The nanobody in these designs covered a largely hydrophobic stretch of β-strands, together with the neighbouring loops and part of the C-terminal tail, on an outer membrane lipoprotein-sorting protein from Chthonomonas. Nothing here was measured: the structures were predicted, and each effect on binding was judged from how a model rated the interface.

Target, possibly a single domain of the protein: MQKSFQKWLIGGLAASGLVLCISSRAQTATQILNRVIQRYTALHSYEASYLMTEQVGQMGQLQLKMTLKSIPKERKVYVVTEPTGSGTGQLAMGAAFAQTESVSDGKDVYIYYKALNSYMKRSLQDTTTQFGGLGQFAGGIVDINQLKKLGAKLKLLPSSSFAGHPTYVILMTLHAPQPGVPPVSTKIYIDKATYKVLGSVSLVQAQGLAVTTTMKLLSEKLNPDLPESIFHFTPPPGAKEVQGMPGMTTVGPPQIGAPPQNTKP

Starting nanobody: QVKLQESGGGLVQPGESLTLSCAVSVRFFGGNSMGWYRQAPGKQREMVASITSYGLTNYLDSVKGRFTVSRDNTKNTVKLQMNSLKPEDTAIYYCNAIQAFPIFNENYWGQGTQVTVSS

Modelled complex:
Amino acid sequence: MQKSFQKWLIGGLAASGLVLCISSRAQTATQILNRVIQRYTALHSYEASYLMTEQVGQMGQLQLKMTLKSIPKERKVYVVTEPTGSGTGQLAMGAAFAQTESVSDGKDVYIYYKALNSYMKRSLQDTTTQFGGLGQFAGGIVDINQLKKLGAKLKLLPSSSFAGHPTYVILMTLHAPQPGVPPVSTKIYIDKATYKVLGSVSLVQAQGLAVTTTMKLLSEKLNPDLPESIFHFTPPPGAKEVQGMPGMTTVGPPQIGAPPQNTKP
Amino acid sequence: QVKLQESGGGLVQPGESLTLSCAVSVRFFGGNSMGWYRQAPGKQREMVASITSYGLTNYLDSVKGRFTVSRDNTKNTVKLQMNSLKPEDTAIYYCNAIQAFPIFNENYWGQGTQVTVSS
Repeated sequence: MQKSFQKWLIGGLAASGLVLCISSRAQTATQILNRVIQRYTALHSYEASYLMTEQVGQMGQLQLKMTLKSIPKERKVYVVTEPTGSGTGQLAMGAAFAQTESVSDGKDVYIYYKALNSYMKRSLQDTTTQFGGLGQFAGGIVDINQLKKLGAKLKLLPSSSFAGHPTYVILMTLHAPQPGVPPVSTKIYIDKATYKVLGSVSLVQAQGLAVTTTMKLLSEKLNPDLPESIFHFTPPPGAKEVQGMPGMTTVGPPQIGAPPQNTKP
Repeated sequence: QVKLQESGGGLVQPGESLTLSCAVSVRFFGGNSMGWYRQAPGKQREMVASITSYGLTNYLDSVKGRFTVSRDNTKNTVKLQMNSLKPEDTAIYYCNAIQAFPIFNENYWGQGTQVTVSS
């Protein structure tokens, strides 16, 4: 009894201690994402670069390199996007409109389109304007409870390797509360050691059209010294302010909060 | 300032058709999603139809086959063709637009247009 029980207890104490530790080690997708958010919100400043690839059915592919610098607590963001020249099809024909400089000074947001020598200005106090794309990504997932209210479901998938690192893999599936709205699914690859987001893959499928967006972290710096001047937009010579811009805007992570919330006009 | 303006609502008999139109006050191209929502008295607002900048359409199941959403990017308009109208389709219909930019999004609503189908 003791010899067989002790063999079971030695393996079982490791397993029982592991079962109790598994209960305390078994993180939910929500707990993991909260650790990601905490990592970002603890920073004074942030710098990163990304490779983003968007594939749209038969319309082709667009690939962008994006560089982000931010002071999140002050709502200051600087993002440069540049086509890599690797695009195909109809999306590649619009690649020049994806060459942009985006600036938030904490009060106003500017988007400059180099190909048109034109920019748009918006107020961050306007309820119709909110951080999205890389601005949202740099801030992490701002409010998991809000995403769940929009019908987001979080699932922890089997761990995998991404860019040579062990990762948690979280599947976020967004179903709108209205019927007929297609689901959006996003796999988020989170470094197990640091809780940084190494990349994501988003998919929207409806009526035979697939849109796949892949985002890969190339580099980051935590708490870099950032010159204040990069958060002040100065229009280039001859630049004109406009109210709306044509083109393909595939930059930034997929929108997590689509479709529009049911808010009053 | 971006504004959405709906038109084409009215009073019709069951089985009749209406075409709603939504005009955008400034030029919008690519990177936007347009949709039609409706709100009946005492009910929550619901999505009826949507169309992406890539032409991907979605419909509420109860209107599938009867309603068709389309867009004309050169005129910055979105239309909702409503055929075989039923009393249950009576609602205020709202146009909605989402425009995505590199670091922010914009979400716009129209004022609404009334559609009434006689009971």

Numbering runs sequentially along each chain and follows no antibody scheme. Changed residues always belong to the nanobody, and their contact partners to the target. Each mutant was built on and compared with the parent sequence, meaning the best design at that point.

Leu56Asn + Ala100Pro + Phe104Leu brought computed binding down. In CDR2, Leu56 had rested against the target's Ala206 and Leu209. In CDR3, Ala100 had grazed Gln255, and Phe104 had lain across Val109, Ile111, Arg122 and Thr129. The mutant could not be placed reliably, so lost hydrophobic packing and a proline-constrained loop were both possible causes.

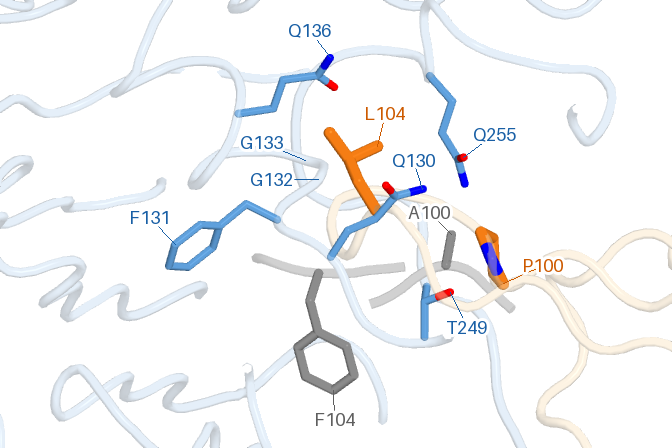
Phe104Leu and Ala100Pro overlaid on the parent's pose near target Gln130, Phe131 and Gln255, with old side chains gray, new ones orange and target residues blue. Only one of the repeated predictions is pictured each time, with dashes for its possible hydrogen bonds; some don't hold up in repeat predictions, and the text doesn't count them.

Thr57Ile gave a predicted gain and entered the parent sequence. Neither side chain at this CDR2 position held a steady contact with the target. Elsewhere, the nanobody's Phe29 picked up Met248, and its Ile103 traded Val77 for the target's Val103. Any benefit was probably indirect.

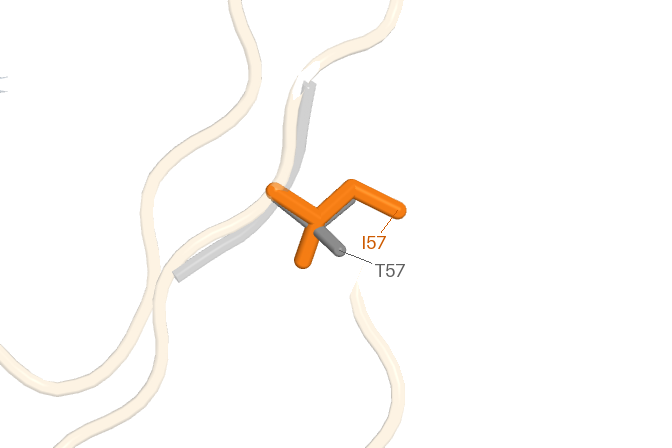
Thr57Ile, with the old binder overlaid on the new pose and no target residue near enough to draw.

Ile103Tyr was expected to hurt badly. This CDR3 isoleucine had nestled among the target's Val79, Ser102, Val103, Ser104, Val109 and Gly135, with a backbone hydrogen bond to Gly132. Tyrosine left the model without a dependable pose, suggesting that a large ring with a hydroxyl fitted this valine-rich pocket poorly.

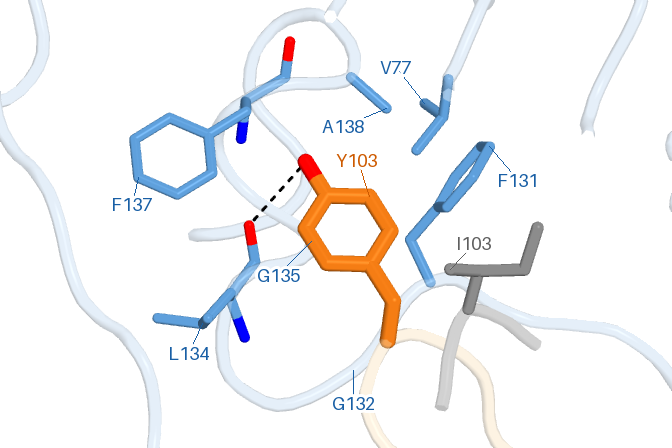
Ile103Tyr beside target Val77, Phe131, Gly132 and Gly135.

With Phe29Trp + Ile103Asn + Asn105Tyr, computed binding fell steeply. Phe29, in CDR1, had touched Tyr113, Met245 and Met248, while Asn105, in CDR3, had bonded backbone to backbone with Gln130. No trustworthy complex emerged. A polar amide in the pocket that had held Ile103 was a plausible culprit, though the changes could not be separated.

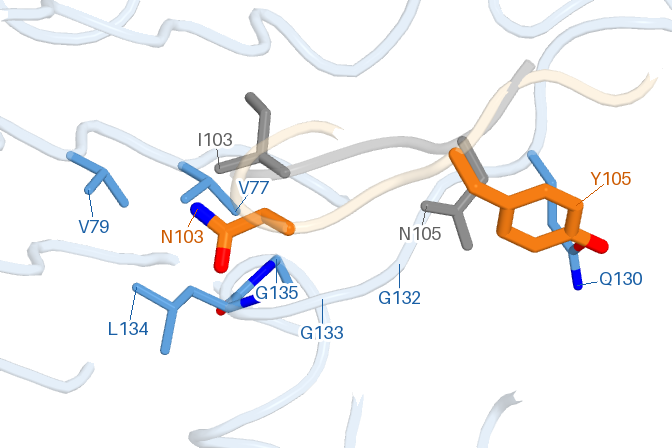
Ile103Asn and Asn105Tyr overlaid on the parent's pose near target Val77, Val79 and Gln130.

Ser53Asn + Asn58Ser + Ala100Tyr raised computed binding, and all three changes were kept. In CDR2, position 53 had no consistent partner before or after, and Ser58 only brushed Gly180, Val181 and Pro182, where asparagine had packed against Pro182. Tyr100 lightly touched Pro260 as well as Gln255. Such faint contacts did not explain the gain.

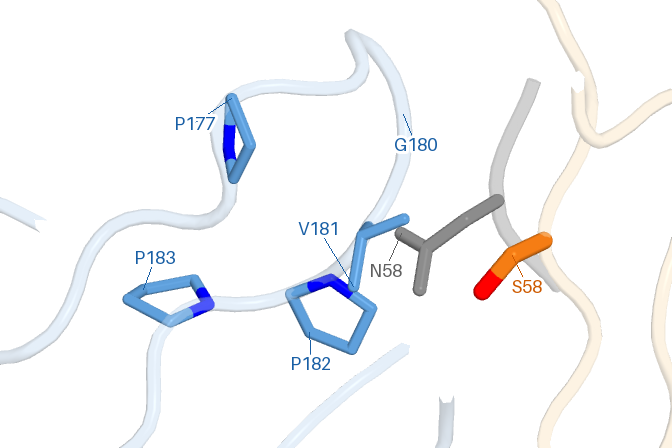
Asn58Ser next to target Gly180, Val181 and Pro182.

Tyr54Leu + Ile103Tyr + Asn105Gln produced a large predicted loss. Leucine at CDR2 position 54 still met the target's Val56 but could not make the hydrogen bond from tyrosine to the target's Glu54. Gln105 retained the backbone bond to Gln130. Tyr103 kept Val79 and Gly135 but left Ser102, Val103, Ser104 and Val109, reaching Leu68, Val77 and Phe131 instead. The pose shifted, and the nanobody's Phe104 came off Ile111 and Arg122, consistent with an oversized residue displacing the loop.

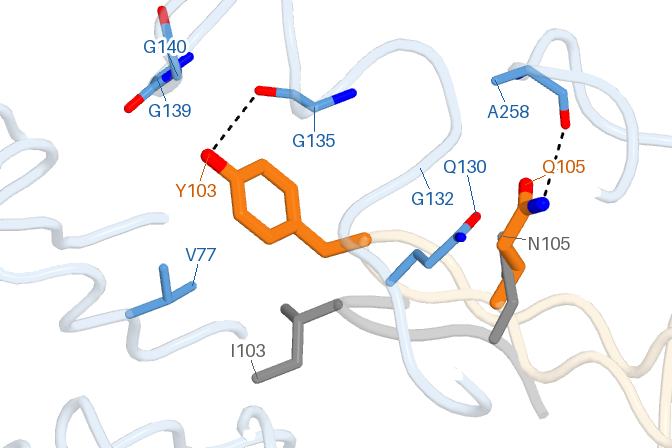
Ile103Tyr and Asn105Gln near target Val77, Gln130, Gly132 and Gly135.

Asn105Thr + Glu106Asp was expected to help, and the pair joined the parent sequence. Thr105 preserved the backbone bond to Gln130. Asp106, also in CDR3, packed less against Thr129 than glutamate had, but kept the hydrogen bond to it and the salt bridge to Arg122. The nanobody's Tyr108 gained a hydrogen bond to Arg122, and its Val26 reached Gly244. Better organisation around the arginine may have contributed, but neither change was tested alone.

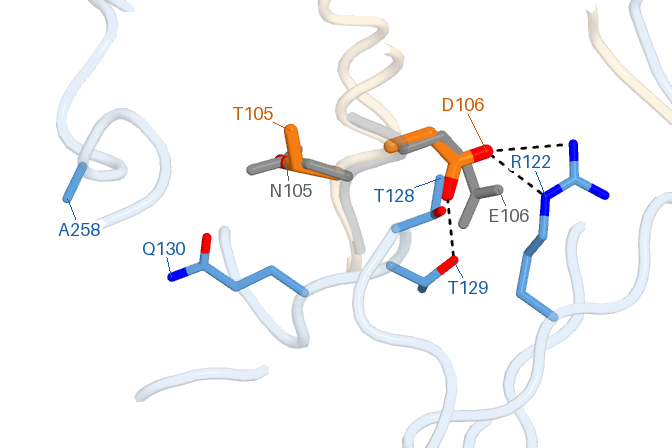
Glu106Asp and Asn105Thr with target Arg122, Thr128, Thr129 and Gln130.

Computed binding dropped with Asn53Ser + Ile103Val + Asn107Asp. Position 53 gave up a marginal touch on Thr250, and Asp107 in CDR3 maintained the backbone bond to Thr128. Valine at 103 held Val79 and Ser102 and gained Val77, but lost the target's Val103, Ser104 and Gly135. Being a carbon shorter, it may have underfilled the pocket.

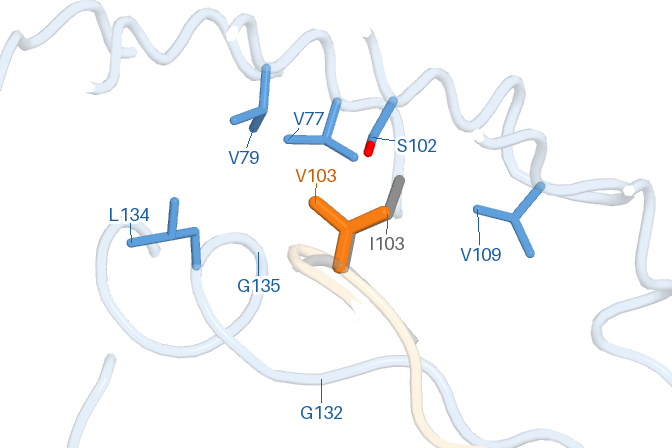
Ile103Val among target Val77, Val79, Ser102 and Gly135.

Phe101Leu + Ile103Ala led to a severe predicted loss. Phe101, in CDR3, had spanned Ile111 and Met120, whereas leucine reached only Ile111. Ala103 kept the backbone bond to Gly132 but none of the side-chain packing. Backbone pairing apparently could not compensate for shrinking both hydrophobic residues.

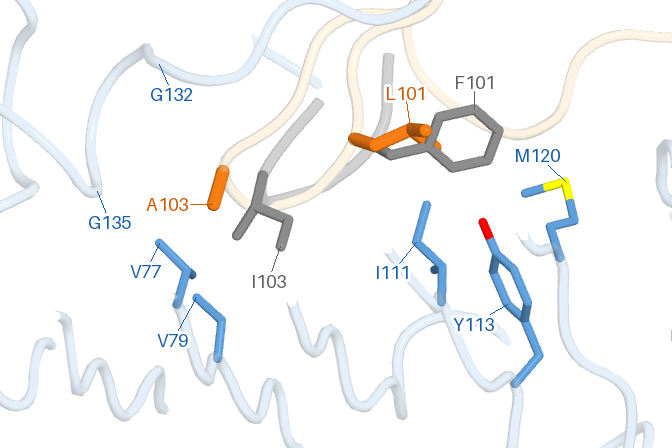
Ile103Ala and Phe101Leu near target Val77, Val79, Ile111 and Met120.

Phe29Ser + Asp106Glu left computed binding essentially unchanged and was not adopted. Serine only skimmed Tyr113, Met245 and Thr249, where phenylalanine had packed against Met245. Glutamate kept the salt bridge to Arg122 and the hydrogen bond to Thr129, although the nanobody's Tyr108 lost its bond to the arginine. Unless opposing effects cancelled, the ring at 29 was dispensable and either acid served at 106.

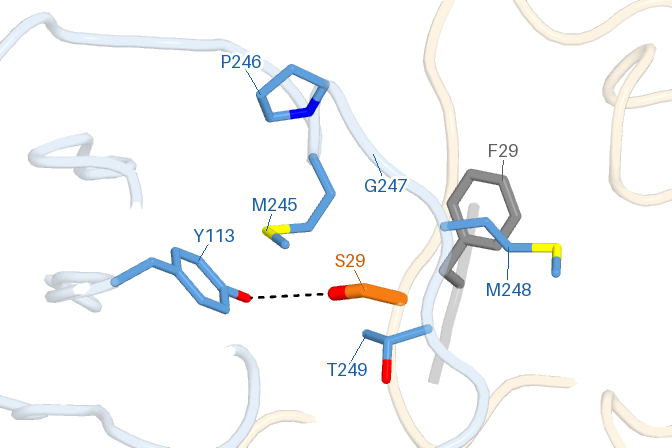
Phe29Ser near target Tyr113, Met245 and Thr249.

Phe101Val + Tyr108Asn was expected to hurt. Val101 touched Ile111 but fell short of Met120. At the end of CDR3, asparagine replaced neither the tyrosine's hydrogen bond to Arg122 nor its packing on Thr128, and the nanobody's Asp106 lost its bond to Thr129. New contacts from the nanobody's Gln99 and Phe104 seemed too little to offset the missing rings.

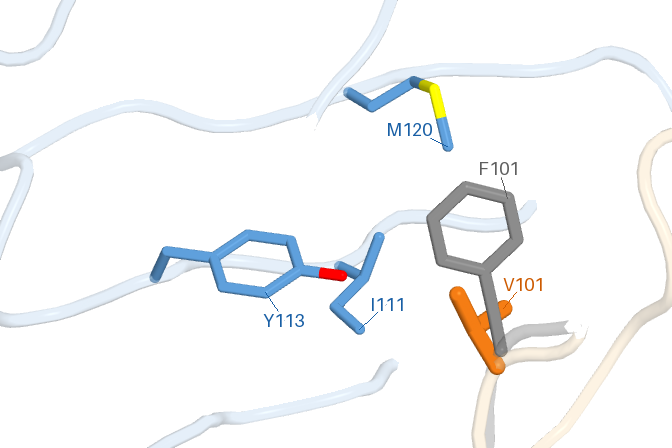
Phe101Val facing target Ile111, Tyr113 and Met120.

Asp106Gln sent computed binding sharply down. Aspartate had formed the salt bridge with Arg122 and a hydrogen bond with Thr129, and with glutamine the placement became uncertain. Since the similarly sized glutamate had been accommodated, the missing negative charge was the likeliest reason.

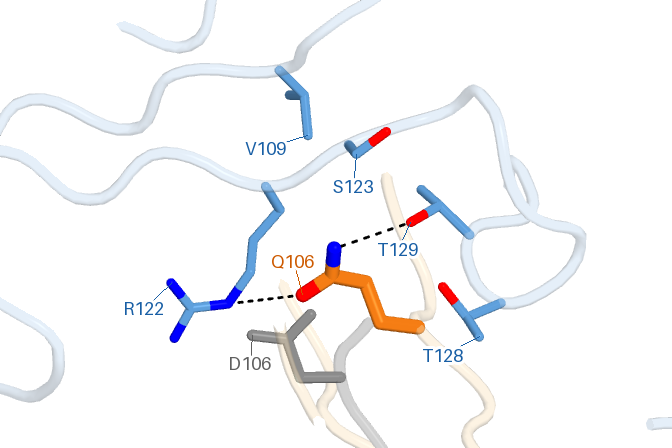
Asp106Gln beside target Arg122, Thr128 and Thr129.

Ile98Arg came out as a predicted loss. Isoleucine, at the base of CDR3, had no stable target contact, and arginine merely grazed Gly257, Ala258 and Pro259, none of which offered an opposite charge. The framework's Met47 also lost Gln178. The contacts gave no clear explanation, though isoleucine may have supported the loop's shape.

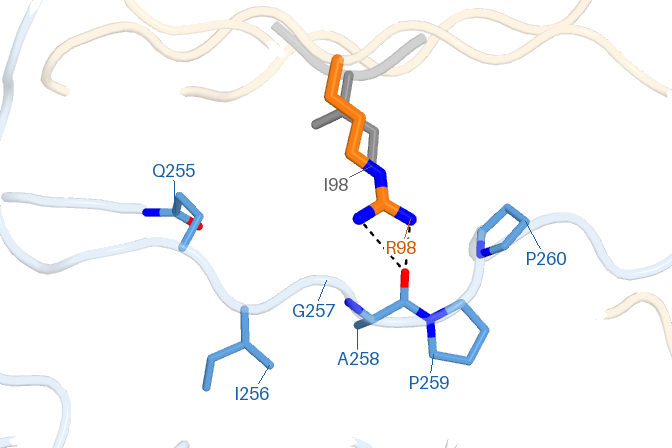
Ile98Arg alongside target Gly257, Ala258 and Pro259.

Computed binding went up with Phe29Gly, which was carried into the parent sequence. Packing against Met245 dwindled to a light touch, so added contact at this position was not the cause. Glycine may have let CDR1 adopt a more favourable backbone shape near the target's tail.

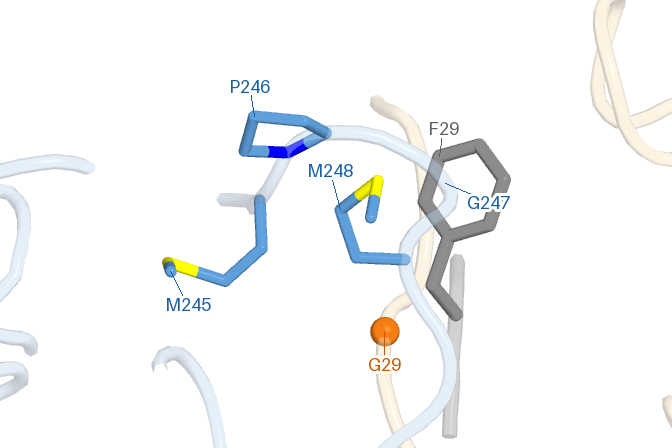
Phe29Gly near target Met245, Pro246, Gly247 and Met248.

Asn53Asp + Phe101Val was expected to hurt substantially. Position 53 had no lasting partner in either form, and valine again held Ile111 while missing Met120. The nanobody's Val26 and Tyr54 also lost packing against the target's Gln243 and Glu54, respectively. The smaller residue at 101 was a recurring suspect, but the new charge could also have contributed.

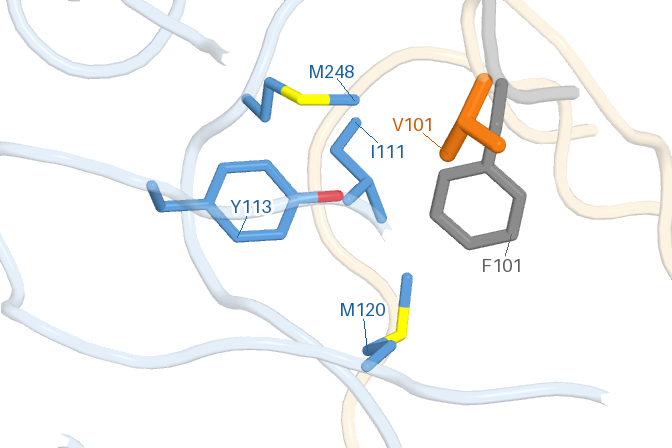
Phe101Val with target Ile111, Tyr113, Met120 and Met248.

The best design overall carried Phe29Gly + Ser53Asn + Thr57Ile + Asn58Ser + Ala100Tyr + Asn105Thr + Glu106Asp. It showed a large predicted gain over the starting nanobody, with a confidently modelled interface.

Final nanobody: QVKLQESGGGLVQPGESLTLSCAVSVRFGGGNSMGWYRQAPGKQREMVASITNYGLISYLDSVKGRFTVSRDNTKNTVKLQMNSLKPEDTAIYYCNAIQYFPIFTDNYWGQGTQVTVSS

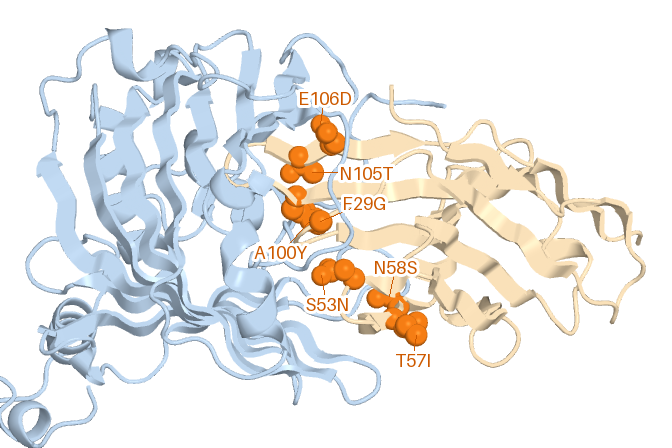
The final complex, with the target pale blue, the binder pale orange and side chains that differ from the start as orange spheres.

Taken together, the predictions favored a CDR3 that combined backbone pairing with well-fitted hydrophobic side chains. Nanobody residues 102, 103, 105 and 107 made backbone bonds to the target's Leu134, Gly132, Gln130 and Thr128, respectively. Position 103 did best as isoleucine, in the pocket around Val77, Val79 and Ser102. Phenylalanine at 101 reached both Ile111 and Met120, and another at 104 covered Val109 and Ile111. The target's Arg122 called for an acid at 106, supported by Tyr108.

In CDR2, the favored design retained Tyr54 to hydrogen-bond with the target's Glu54, and Leu56 against Val204, Ala206 and Leu209. Like the CDR3 aromatics, these were only ever replaced alongside other changes, so their individual importance was less certain. Away from the core, the models preferred isoleucine at 57 and glycine at 29. They argued against tyrosine at 103, a neutral amide at 106 and arginine at 98, and more tentatively against smaller or polar residues at 103 and smaller ones at 101.